Reading an antibody interface with a bacterial acyl carrier protein

The starting design is an antibody Fv that sits against a helical patch, and the loops beside it, on a putative acyl carrier protein from bacteria. Every structure and outcome here is a computed prediction, and none comes from a laboratory measurement.

Target: MNAKSQPPVRETILRVLSDVVPNADTQAIKPDISFHDQIELDSIDFLRLMMSLEKELGVTIFDFDYPKLSTLKGCENYLTERATTAA

Starting design: VH: QVQLVQSGAEVKKPGSSVKVSCKASGGTDDNYVISWVRQAPGQGLEYLGYIALSKSFTNYNEKFKGRVTITADKSTSTAYMELSSLRSEDTAVYYCARYDIRLIADGYAMDVWGQGTMVTVSS VL: DVVMTQSPLSLPVTLGQPASISCRSSQSVLRSNGDTYLNWFQQRPGQSPRRLIYKMSNRASGVPDRFSGSGSGTDFTLKISRVEAEDVGVYYCMQSLHEPYTFGQGTKLEIK

Here is the predicted structure of the unmutated complex.
């Protein structure tokens, strides 16, 4: 049985992240660890990541929710929920 | 052409607060980050923090955390910097400076500056 | 915090002669992508700072080509090939890789 789901949002997150931090090894990113603790990403890079994800996915990311998106897993959870709700 | 216009000079007593405004005009502000930098008389430049205008997202220099509050009014494209518990060493010109976040790959450095706001703290 | 140290702090120069200002950072400001997040600003007397150089060696728009920047991950130089009267002011280096962003103490350039 083939469960139909949205395209993996993780793939989009990692692609956008590589645009923001071009030398990041996206395959080595640990999903539960803060981006700041494992790659060279300052607060401006993080802001650009958030705004680029909004544009790519057509969703709104509220600024008060930004702490929830500090990890790859957090981004996936938040953006999957927002994309499902917008549909 | 982008311009940053700041509020006028202020004279304050120790222990009070000051709130300086910085209005952006002459372009789209969706991607603007407004930074705050001060310069004491005859001294160098000191970074205070920033706000992303469209997101109200802030970052502060830890030295000033707890005394500085940076806010924005998106409808007027205006950023505000409030410094509380003023001391004589807070006497300085306070500048706002902008950059477009889309230029982050350019090692972005404050490309447009306001005219400065003199804040004098004296008893 | 990253400490930025400029030298000299005062630089008298004869009109038409070259000038050189050094800046050293206490940590590397080289990002792993190969870009160096070192900036130079000019502050003319009574004016706001103006951006001259970003990413170590790139001139900002409207900056004359007599200004150039160079360096390594911790040692940087701003050069003015022929000093003009309008170049009088204070020059600051700034690193923009490590938060909080920090400035050097400034170098006052004067015409002697």
């Amino acid at each position: 049985m083939n469960a139909k789901s949205q395209p993996p949002v993780r793939e989009t997150i990692l692609r956008v992240l590589s645009d923001v931090v071009p030398n990041a090894d996206t395959q080595a990113i640990k999903p539960d660890i803060s981006f700041h603790d494992q790659i060279e990403l300052d607060s401006i890079d993080f802001l650009r990541l958030m705004m680029s994800l909004e544009k790519e996915l057509g969703v709104t990311i509220f600024d008060f929710d930004y702490p929830k998106l500090s990890t790859l897993k957090g981004c996936e959870n938040y953006l999957t929920e927002r994309a499902t709700t917008a549909a | 052409q982008v311009q940053l216009v700041q509020s006028g000079a202020e004279v304050k007593k120790p222990g009070s607060s000051v709130k300086v405004s910085c209005k952006a005009s002459g372009g789209t502000d969706d991607n603007y980050v407004i930074s705050w930098v001060r310069q004491a008389p005859g001294q160098g430049l000191e970074y205070l923090g920033y706000i992303a205008l469209s997101k109200s997202f802030t970052n502060y220099n830890e030295k000033f955390k707890g005394r500085v509050t940076i806010t924005a009014d998106k409808s007027t494209s205006t950023a505000y910097m409030e410094l509380s518990s003023l001391r004589s060493e807070d006497t300085a010109v306070y500048y706002c400076a902008r950059y477009d976040i889309r230029l982050i790959a350019d090692g972005y450095a404050m490309d447009v500056w306001g005219q400065g706001t003199m804040v004098t703290v004296s008893s | 915090d990253v400490v930025m140290t400029q030298s000299p702090l005062s630089l008298p120069v004869t009109l038409g002669q070259p000038a050189s200002i050094s800046c050293r950072s206490s940590q590397s400001v080289l990002r792993s992508n190969g870009d160096t997040y070192l900036n130079w600003f000019q502050q003319r007397p009574g004016q706001s700072p103006r951006r001259l150089i970003y990413k170590m060696s790139n001139r900002a728009s409207g900056v004359p080509d007599r200004f150039s920047g160079s360096g390594s991950g911790t040692d940087f130089t701003l050069k003015i090939s022929r000093v003009e009267a309008e170049d009088v002011g204070v020059y600051y280096c700034m690193q923009s890789l490590h938060e909080p962003y920090t400035f050097g103490q400034g170098t006052k350039l004067e015409i002697k």

Antibody residues carry HC or LC, for heavy or light chain, and residues without a prefix belong to the target. Numbering runs sequentially along each chain.

HC Tyr50, HC Phe57, HC Asn59 and LC Glu99 gather around Ser43. Nearby, HC Tyr99 rests on Ile44, HC Ala52 and HC Ile101 on Leu47, and HC Ile104 on Arg48. HC Lys55 forms a salt bridge with Glu54 and LC Arg31 another with Asp45, while LC Ser32 hydrogen bonds to Asn23 and Glu40. Each mutant is compared with its parent, the best design up to that point.

What happens when HC Y50F removes a hydroxyl and LC L97R adds a positive charge? The mutant is far superior by the score and becomes the parent. HC Phe50 gives up the tyrosine's hydrogen bond to Ser43 but lies against both Ser43 and Ile44, and HC Asn59 now bonds to that serine. Where LC Leu97 only grazed Asp42, the arginine forms a salt bridge with Glu40, and LC Arg31 gains one with Asp42. Better pairing with this acidic loop is a plausible reason, though neither mutation can be credited alone.

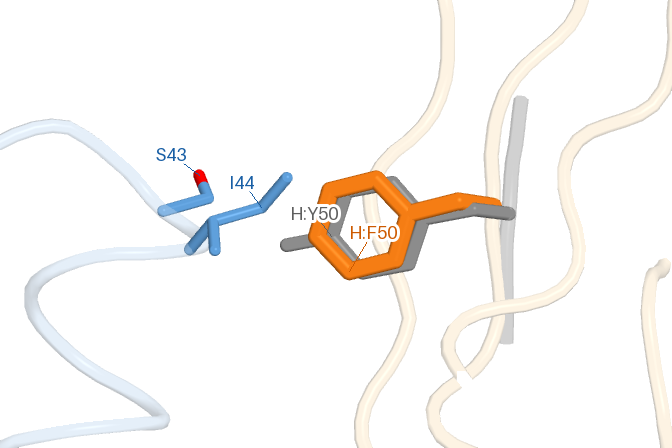
HC Y50F beside Ser43 and Ile44, with the old side chain in gray, the new one in orange and target residues in blue. Dashes in these pictures mark polar contacts in a single prediction; only those that persist from model to model count as bonds in the text.

Does trimming a side chain with HC I104A matter? The score is essentially unchanged, and the parent stays. Alanine still lies against Arg48, as isoleucine did, and LC Tyr101 picks up a contact with Ile44. The extra carbons of the isoleucine appear to contribute little.

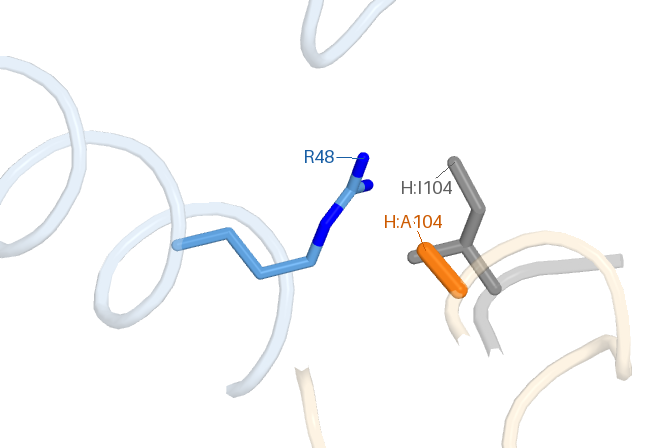
HC I104A next to Arg48.

How about exchanging a ring for a branched side chain, with HC Y99I? This mutant is superior by the score and is carried forward. In the parent, HC Tyr99 no longer holds a steady contact with the target, whereas isoleucine settles against Ile44. HC Ile101 also gains a backbone hydrogen bond to Arg48, while HC Ile104 loses its packing there. The smaller hydrophobic group probably fits more easily beside Ile44.

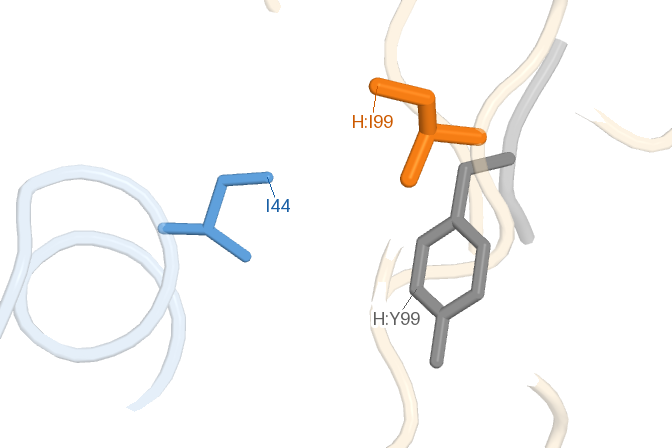
HC Y99I with Ile44.

What does an aromatic ring do in LC S32F? By the score it is inferior, so serine stays. LC Ser32 bonds to Glu40 through both backbone and hydroxyl. Phenylalanine keeps the backbone bond, adds another to Asn23 and leans on that residue, but has no hydroxyl to offer Glu40. The ring may be an awkward substitute against these polar loops.

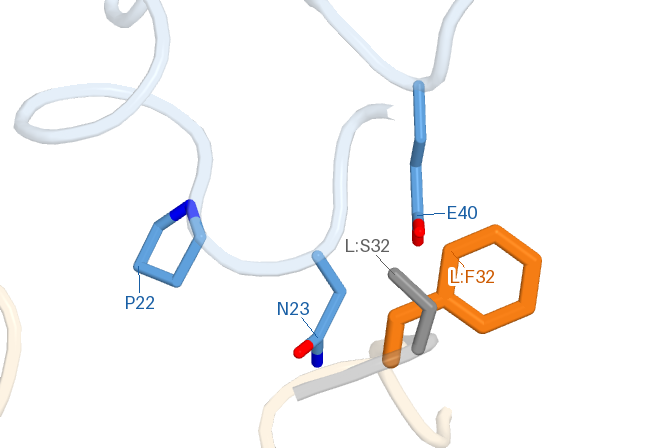
LC S32F among Pro22, Asn23 and Glu40.

Suppose a tyrosine gives way to a positive charge, in HC Y108R? The mutant comes out level with the parent and is not kept. HC Tyr108 lies across Ile44, Asp45 and Arg48, hydrogen bonding to the latter two. Arginine still touches Ile44 and forms salt bridges with Asp42 and Asp45, but it approaches the like charge of Arg48. HC Leu103 gains a contact with Val20, while others go, including that of HC Ile99 with Ile44. Gains and losses seem to cancel.

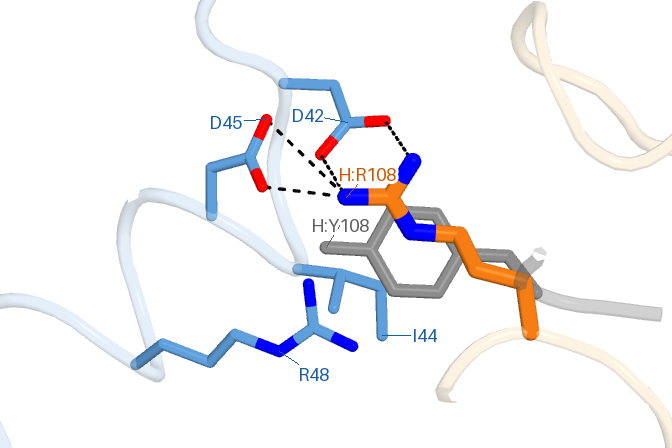
HC Y108R with Asp42, Ile44, Asp45 and Arg48.

How does a flexible side chain fare in LC S32M? It is about equal by the score, and the parent stands. Methionine loses the hydroxyl's bond to Glu40 but lies along that residue, with backbone bonds to both Glu40 and Asn23. So the hydroxyl looks dispensable, and phenylalanine's trouble more likely came from its rigid bulk or its lack of side-chain contact with Glu40.

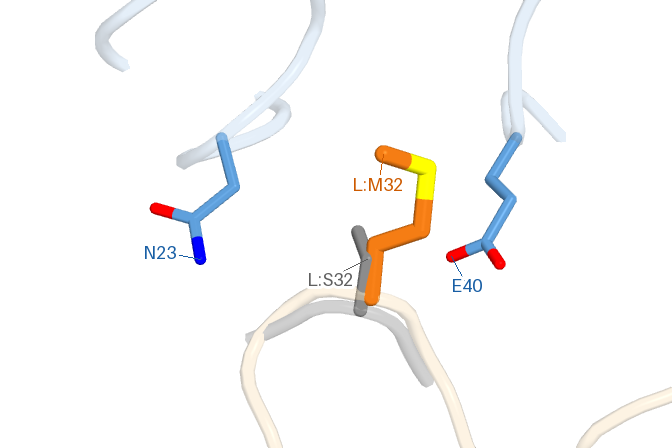
LC S32M beside Asn23 and Glu40.

And next door, where LC N33L replaces an amide with hydrocarbon? The result is inferior by the score and is set aside. LC Asn33 only brushes Asn23, and leucine makes a fuller contact with Pro22, but LC Ser32 loses its side-chain bond to Glu40. Since methionine gave up that bond without penalty, the contacts do not fully explain this outcome.

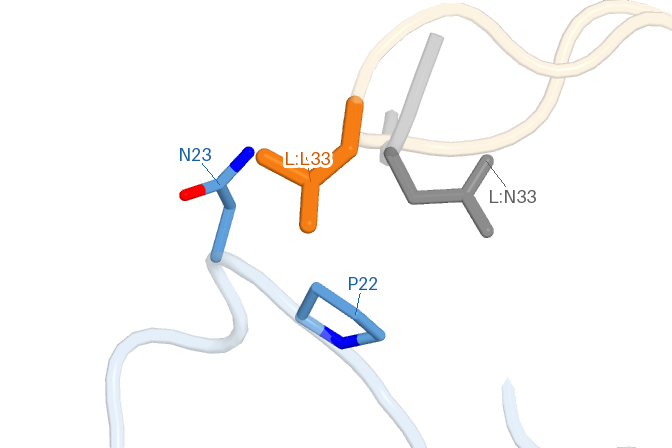
LC N33L near Pro22 and Asn23, with the old binder laid onto the new pose.

LC Glu99 sits near another acid, so what comes of LC E99H? The mutant is far inferior by the score. Despite the like charge of Asp42, the glutamate fits against Asp42 and Ser43 and hydrogen bonds to both the backbone and the side chain of Ser43. Histidine makes no lasting contact. Those bonds are apparently worth much more than any repulsion costs, and the glutamate stays.

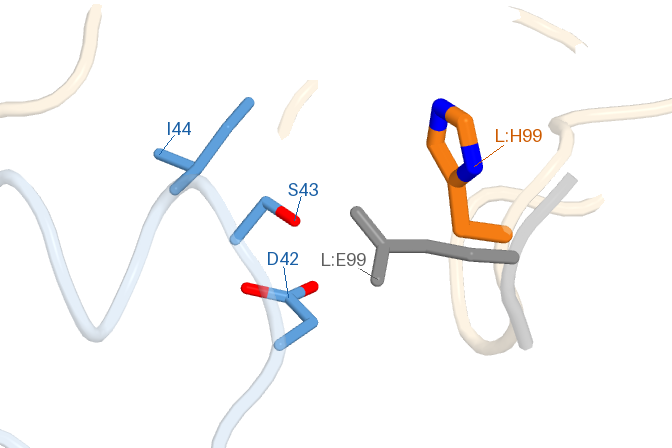
LC E99H with Asp42, Ser43 and Ile44.

What follows when LC R31Y trades a charge for a polar ring? The score marks this mutant as inferior, and it is dropped. LC Arg31 bridges to Asp42 and Asp45 and bonds to the backbone of Glu40. Tyrosine merely skims Val20, Val21, Pro22, Glu40 and Asp45, and such glancing contacts seem a poor exchange for paired charges.

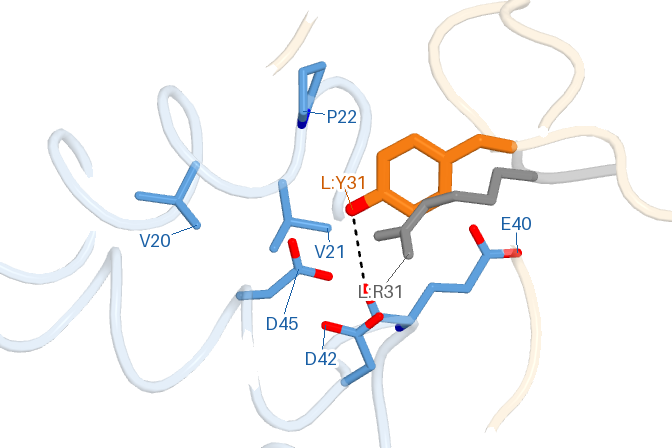
LC R31Y among Val20, Val21, Pro22, Glu40, Asp42 and Asp45.

What if HC F50Y/F57I restores one hydroxyl and replaces the neighboring ring? This pair is far inferior by the score. HC Phe57 spans Ser43, Phe46, Leu47 and Tyr66, but isoleucine reaches only Tyr66. HC Tyr50 keeps Ile44 and lets go of Ser43, as does HC Asn59. Uncovering Ser43 and the adjacent hydrophobic surface probably explains the drop, though the two mutations cannot be separated.

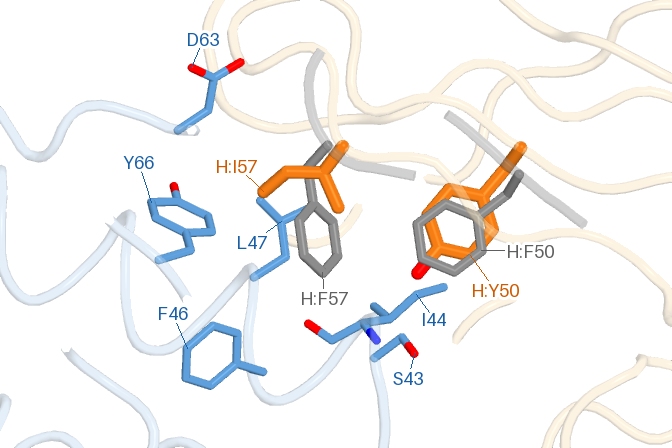
HC F50Y/F57I with Ser43, Ile44, Phe46, Leu47 and Tyr66.

How does a short, neutral amide do in LC R31N? It is inferior to the parent by the score. Asparagine makes only a faint contact with Glu40, and the arginine's salt bridges and its bond to the Glu40 backbone are gone. Taken with the tyrosine result, this suggests that the position needs both reach and positive charge.

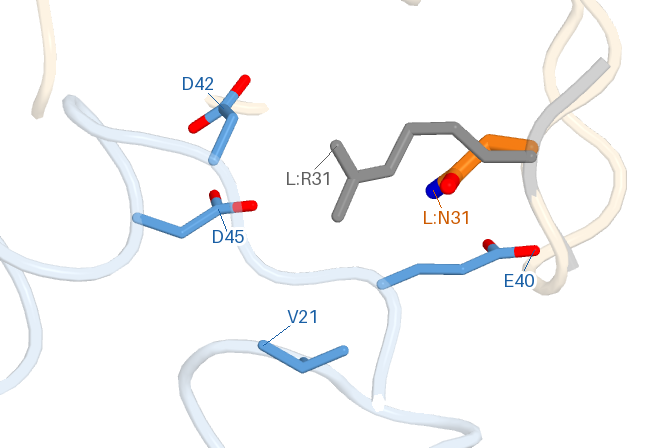
LC R31N with Val21, Glu40, Asp42 and Asp45.

What is the effect of methionine and glycine together, in HC F50M/F57G? By the score, the mutant is far inferior. HC Met50 touches Ser43 but misses Ile44, and HC Gly57 has no side chain to cover Phe46, Leu47 and Tyr66. HC Ile104 regains its packing on Arg48, evidently without making up the difference. Again the blame cannot be divided, and both phenylalanines remain.

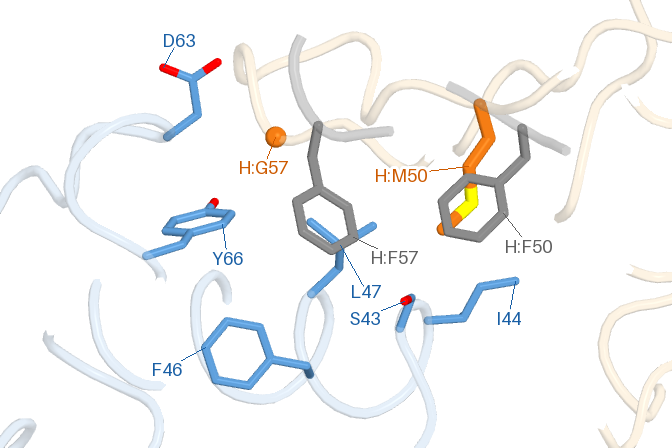
HC F50M/F57G with Ser43, Ile44, Phe46, Leu47 and Tyr66.

Where does LC E99G leave us, with the side chain removed altogether? It leaves a mutant far inferior by the score. Like histidine, glycine has no stable contact with the target and forfeits the bonds to Ser43. When a ring and an empty space fare alike, the likely cause is the missing carboxylate.

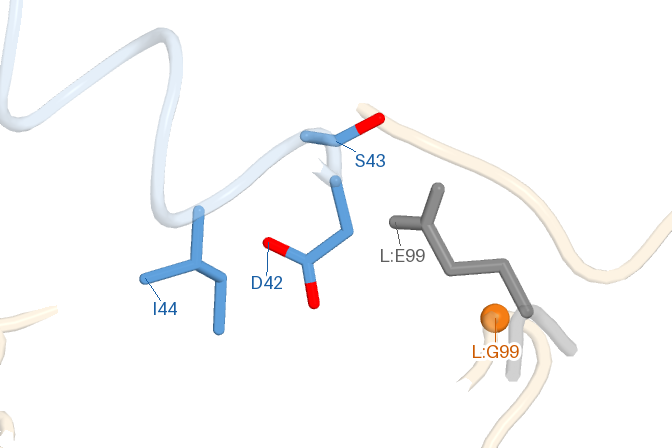
LC E99G beside Asp42, Ser43 and Ile44.

What about HC L103T, which makes a loop residue smaller and more polar? The mutant is superior by the score and becomes the parent. HC Leu103 has no consistent contact with the target, and threonine only just reaches Arg48. The contacts do not account for the gain, although a polar group may suit a position with so little target surface to cover.

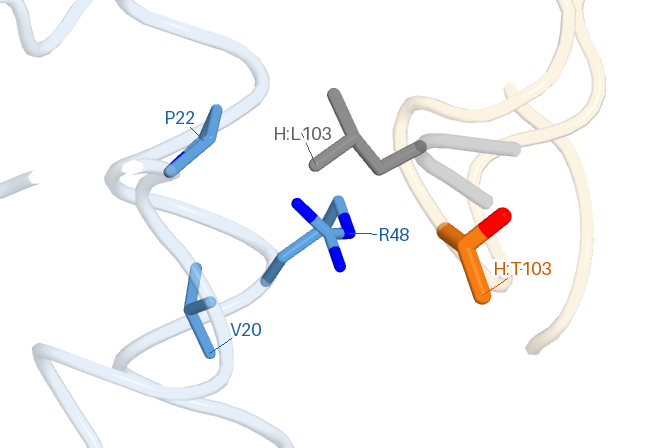
HC L103T with Val20, Pro22 and Arg48.

Does neutralizing a charge with HC K55N change things? The score barely moves, and lysine is retained. HC Lys55 lies along Leu47 and pairs with Glu54. Asparagine instead hydrogen bonds to Tyr66, while HC Phe57 loses touch with Phe46. This salt bridge appears replaceable, in contrast to those of LC Arg31.

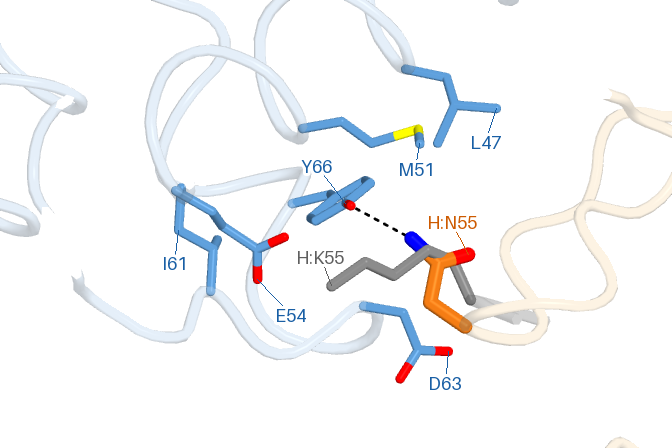
HC K55N with Leu47, Glu54 and Tyr66.

What does a long, positive side chain bring in HC I104R? It ties with the parent, which stays in place. Isoleucine only grazes Asp45 and Arg48, whereas arginine touches Val21, bridges to Asp45 and bonds to the backbone of Glu40. However, it sits near Arg48, and LC Arg31 loses its own hold on Glu40. The new arginine may largely be taking over work already being done.

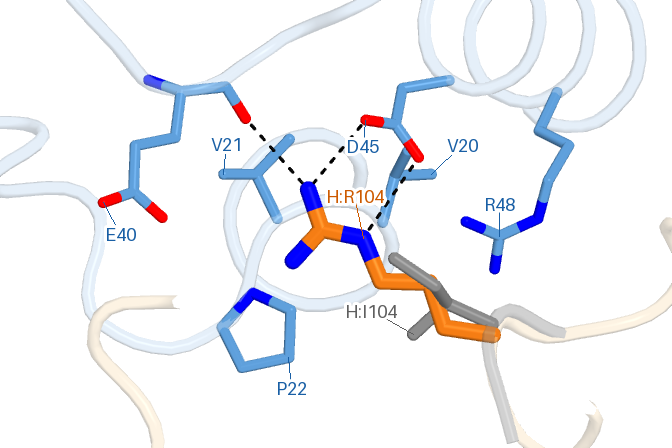
HC I104R among Val21, Glu40, Asp45 and Arg48.

And the opposite charge, HC I104D? This too is comparable by the score and is not adopted. Aspartate keeps only a slight contact with Arg48 and forms no salt bridge. With small, hydrophobic, positive and negative residues all faring alike, the position looks permissive.

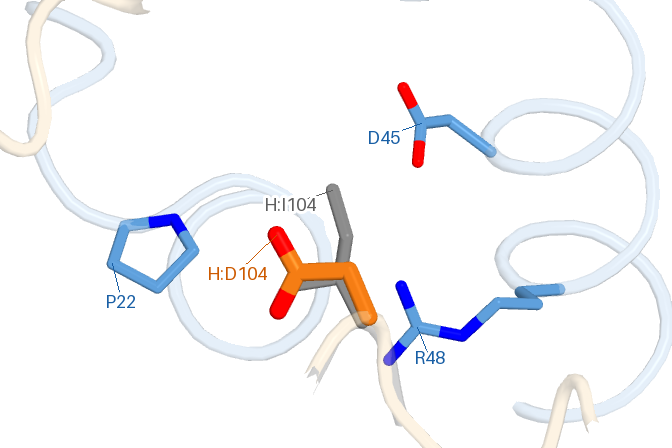
HC I104D with Pro22, Asp45 and Arg48.

What happens when HC N59I and LC Y101W add hydrophobic surface on both chains? The mutant is inferior by the score. HC Ile59 still touches Ser43 but cannot hydrogen bond to it as asparagine does. LC Trp101 presses on Ile44, which the tyrosine only brushed, while HC Ile99 loses that contact. HC Tyr108 gains a bond to Asp42 and loses one to Arg48. The lost bond to Ser43 or crowding around Ile44 could be responsible.

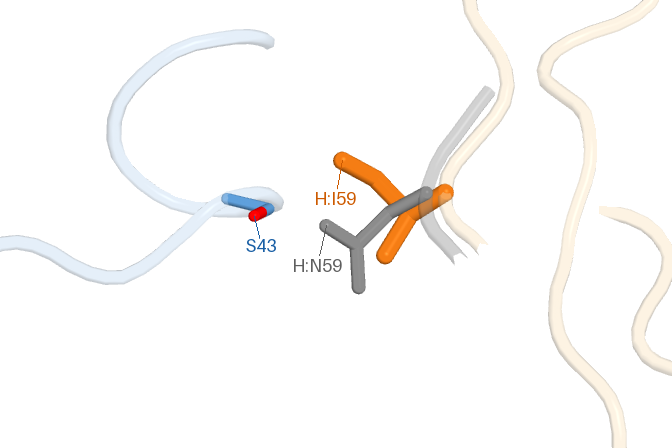
HC N59I beside Ser43.

The best design overall carries HC Y50F/Y99I/L103T and LC L97R. It is far superior to the start by the score, and its interface is predicted with confidence.

Final design: VH: QVQLVQSGAEVKKPGSSVKVSCKASGGTDDNYVISWVRQAPGQGLEYLGFIALSKSFTNYNEKFKGRVTITADKSTSTAYMELSSLRSEDTAVYYCARIDIRTIADGYAMDVWGQGTMVTVSS VL: DVVMTQSPLSLPVTLGQPASISCRSSQSVLRSNGDTYLNWFQQRPGQSPRRLIYKMSNRASGVPDRFSGSGSGTDFTLKISRVEAEDVGVYYCMQSRHEPYTFGQGTKLEIK

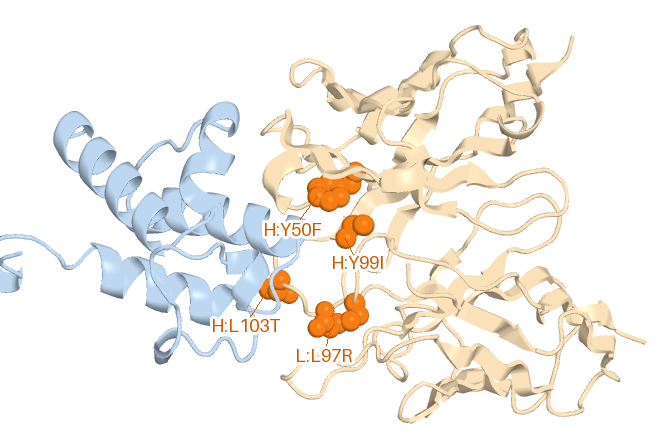
The whole final complex, with the target in pale blue, the binder in pale orange and the side chains that differ from the start as orange spheres.

What, then, does this target want from a binder? The predictions favor a close fit around Ser43, with a carboxylate at LC 99 accepting hydrogen bonds and, less certainly, an amide at HC 59. They favor hydrophobic cover over Ile44, Phe46, Leu47 and Tyr66, supplied by phenylalanines at HC 50 and HC 57 and isoleucine at HC 99, alongside the untested HC Ile101. For the acidic run of Glu40, Asp42 and Asp45, they favor a long positive side chain at LC 31, and probably at LC 97 as well.

HC 104 is open to variation, HC 55 and HC 108 each tolerate the alternative tried, and threonine is preferred to leucine at HC 103. For predicted binding, the changes to avoid are removing LC Glu99 or LC Arg31, replacing the two phenylalanines together, placing phenylalanine at LC 32 or leucine at LC 33, and pairing isoleucine at HC 59 with tryptophan at LC 101.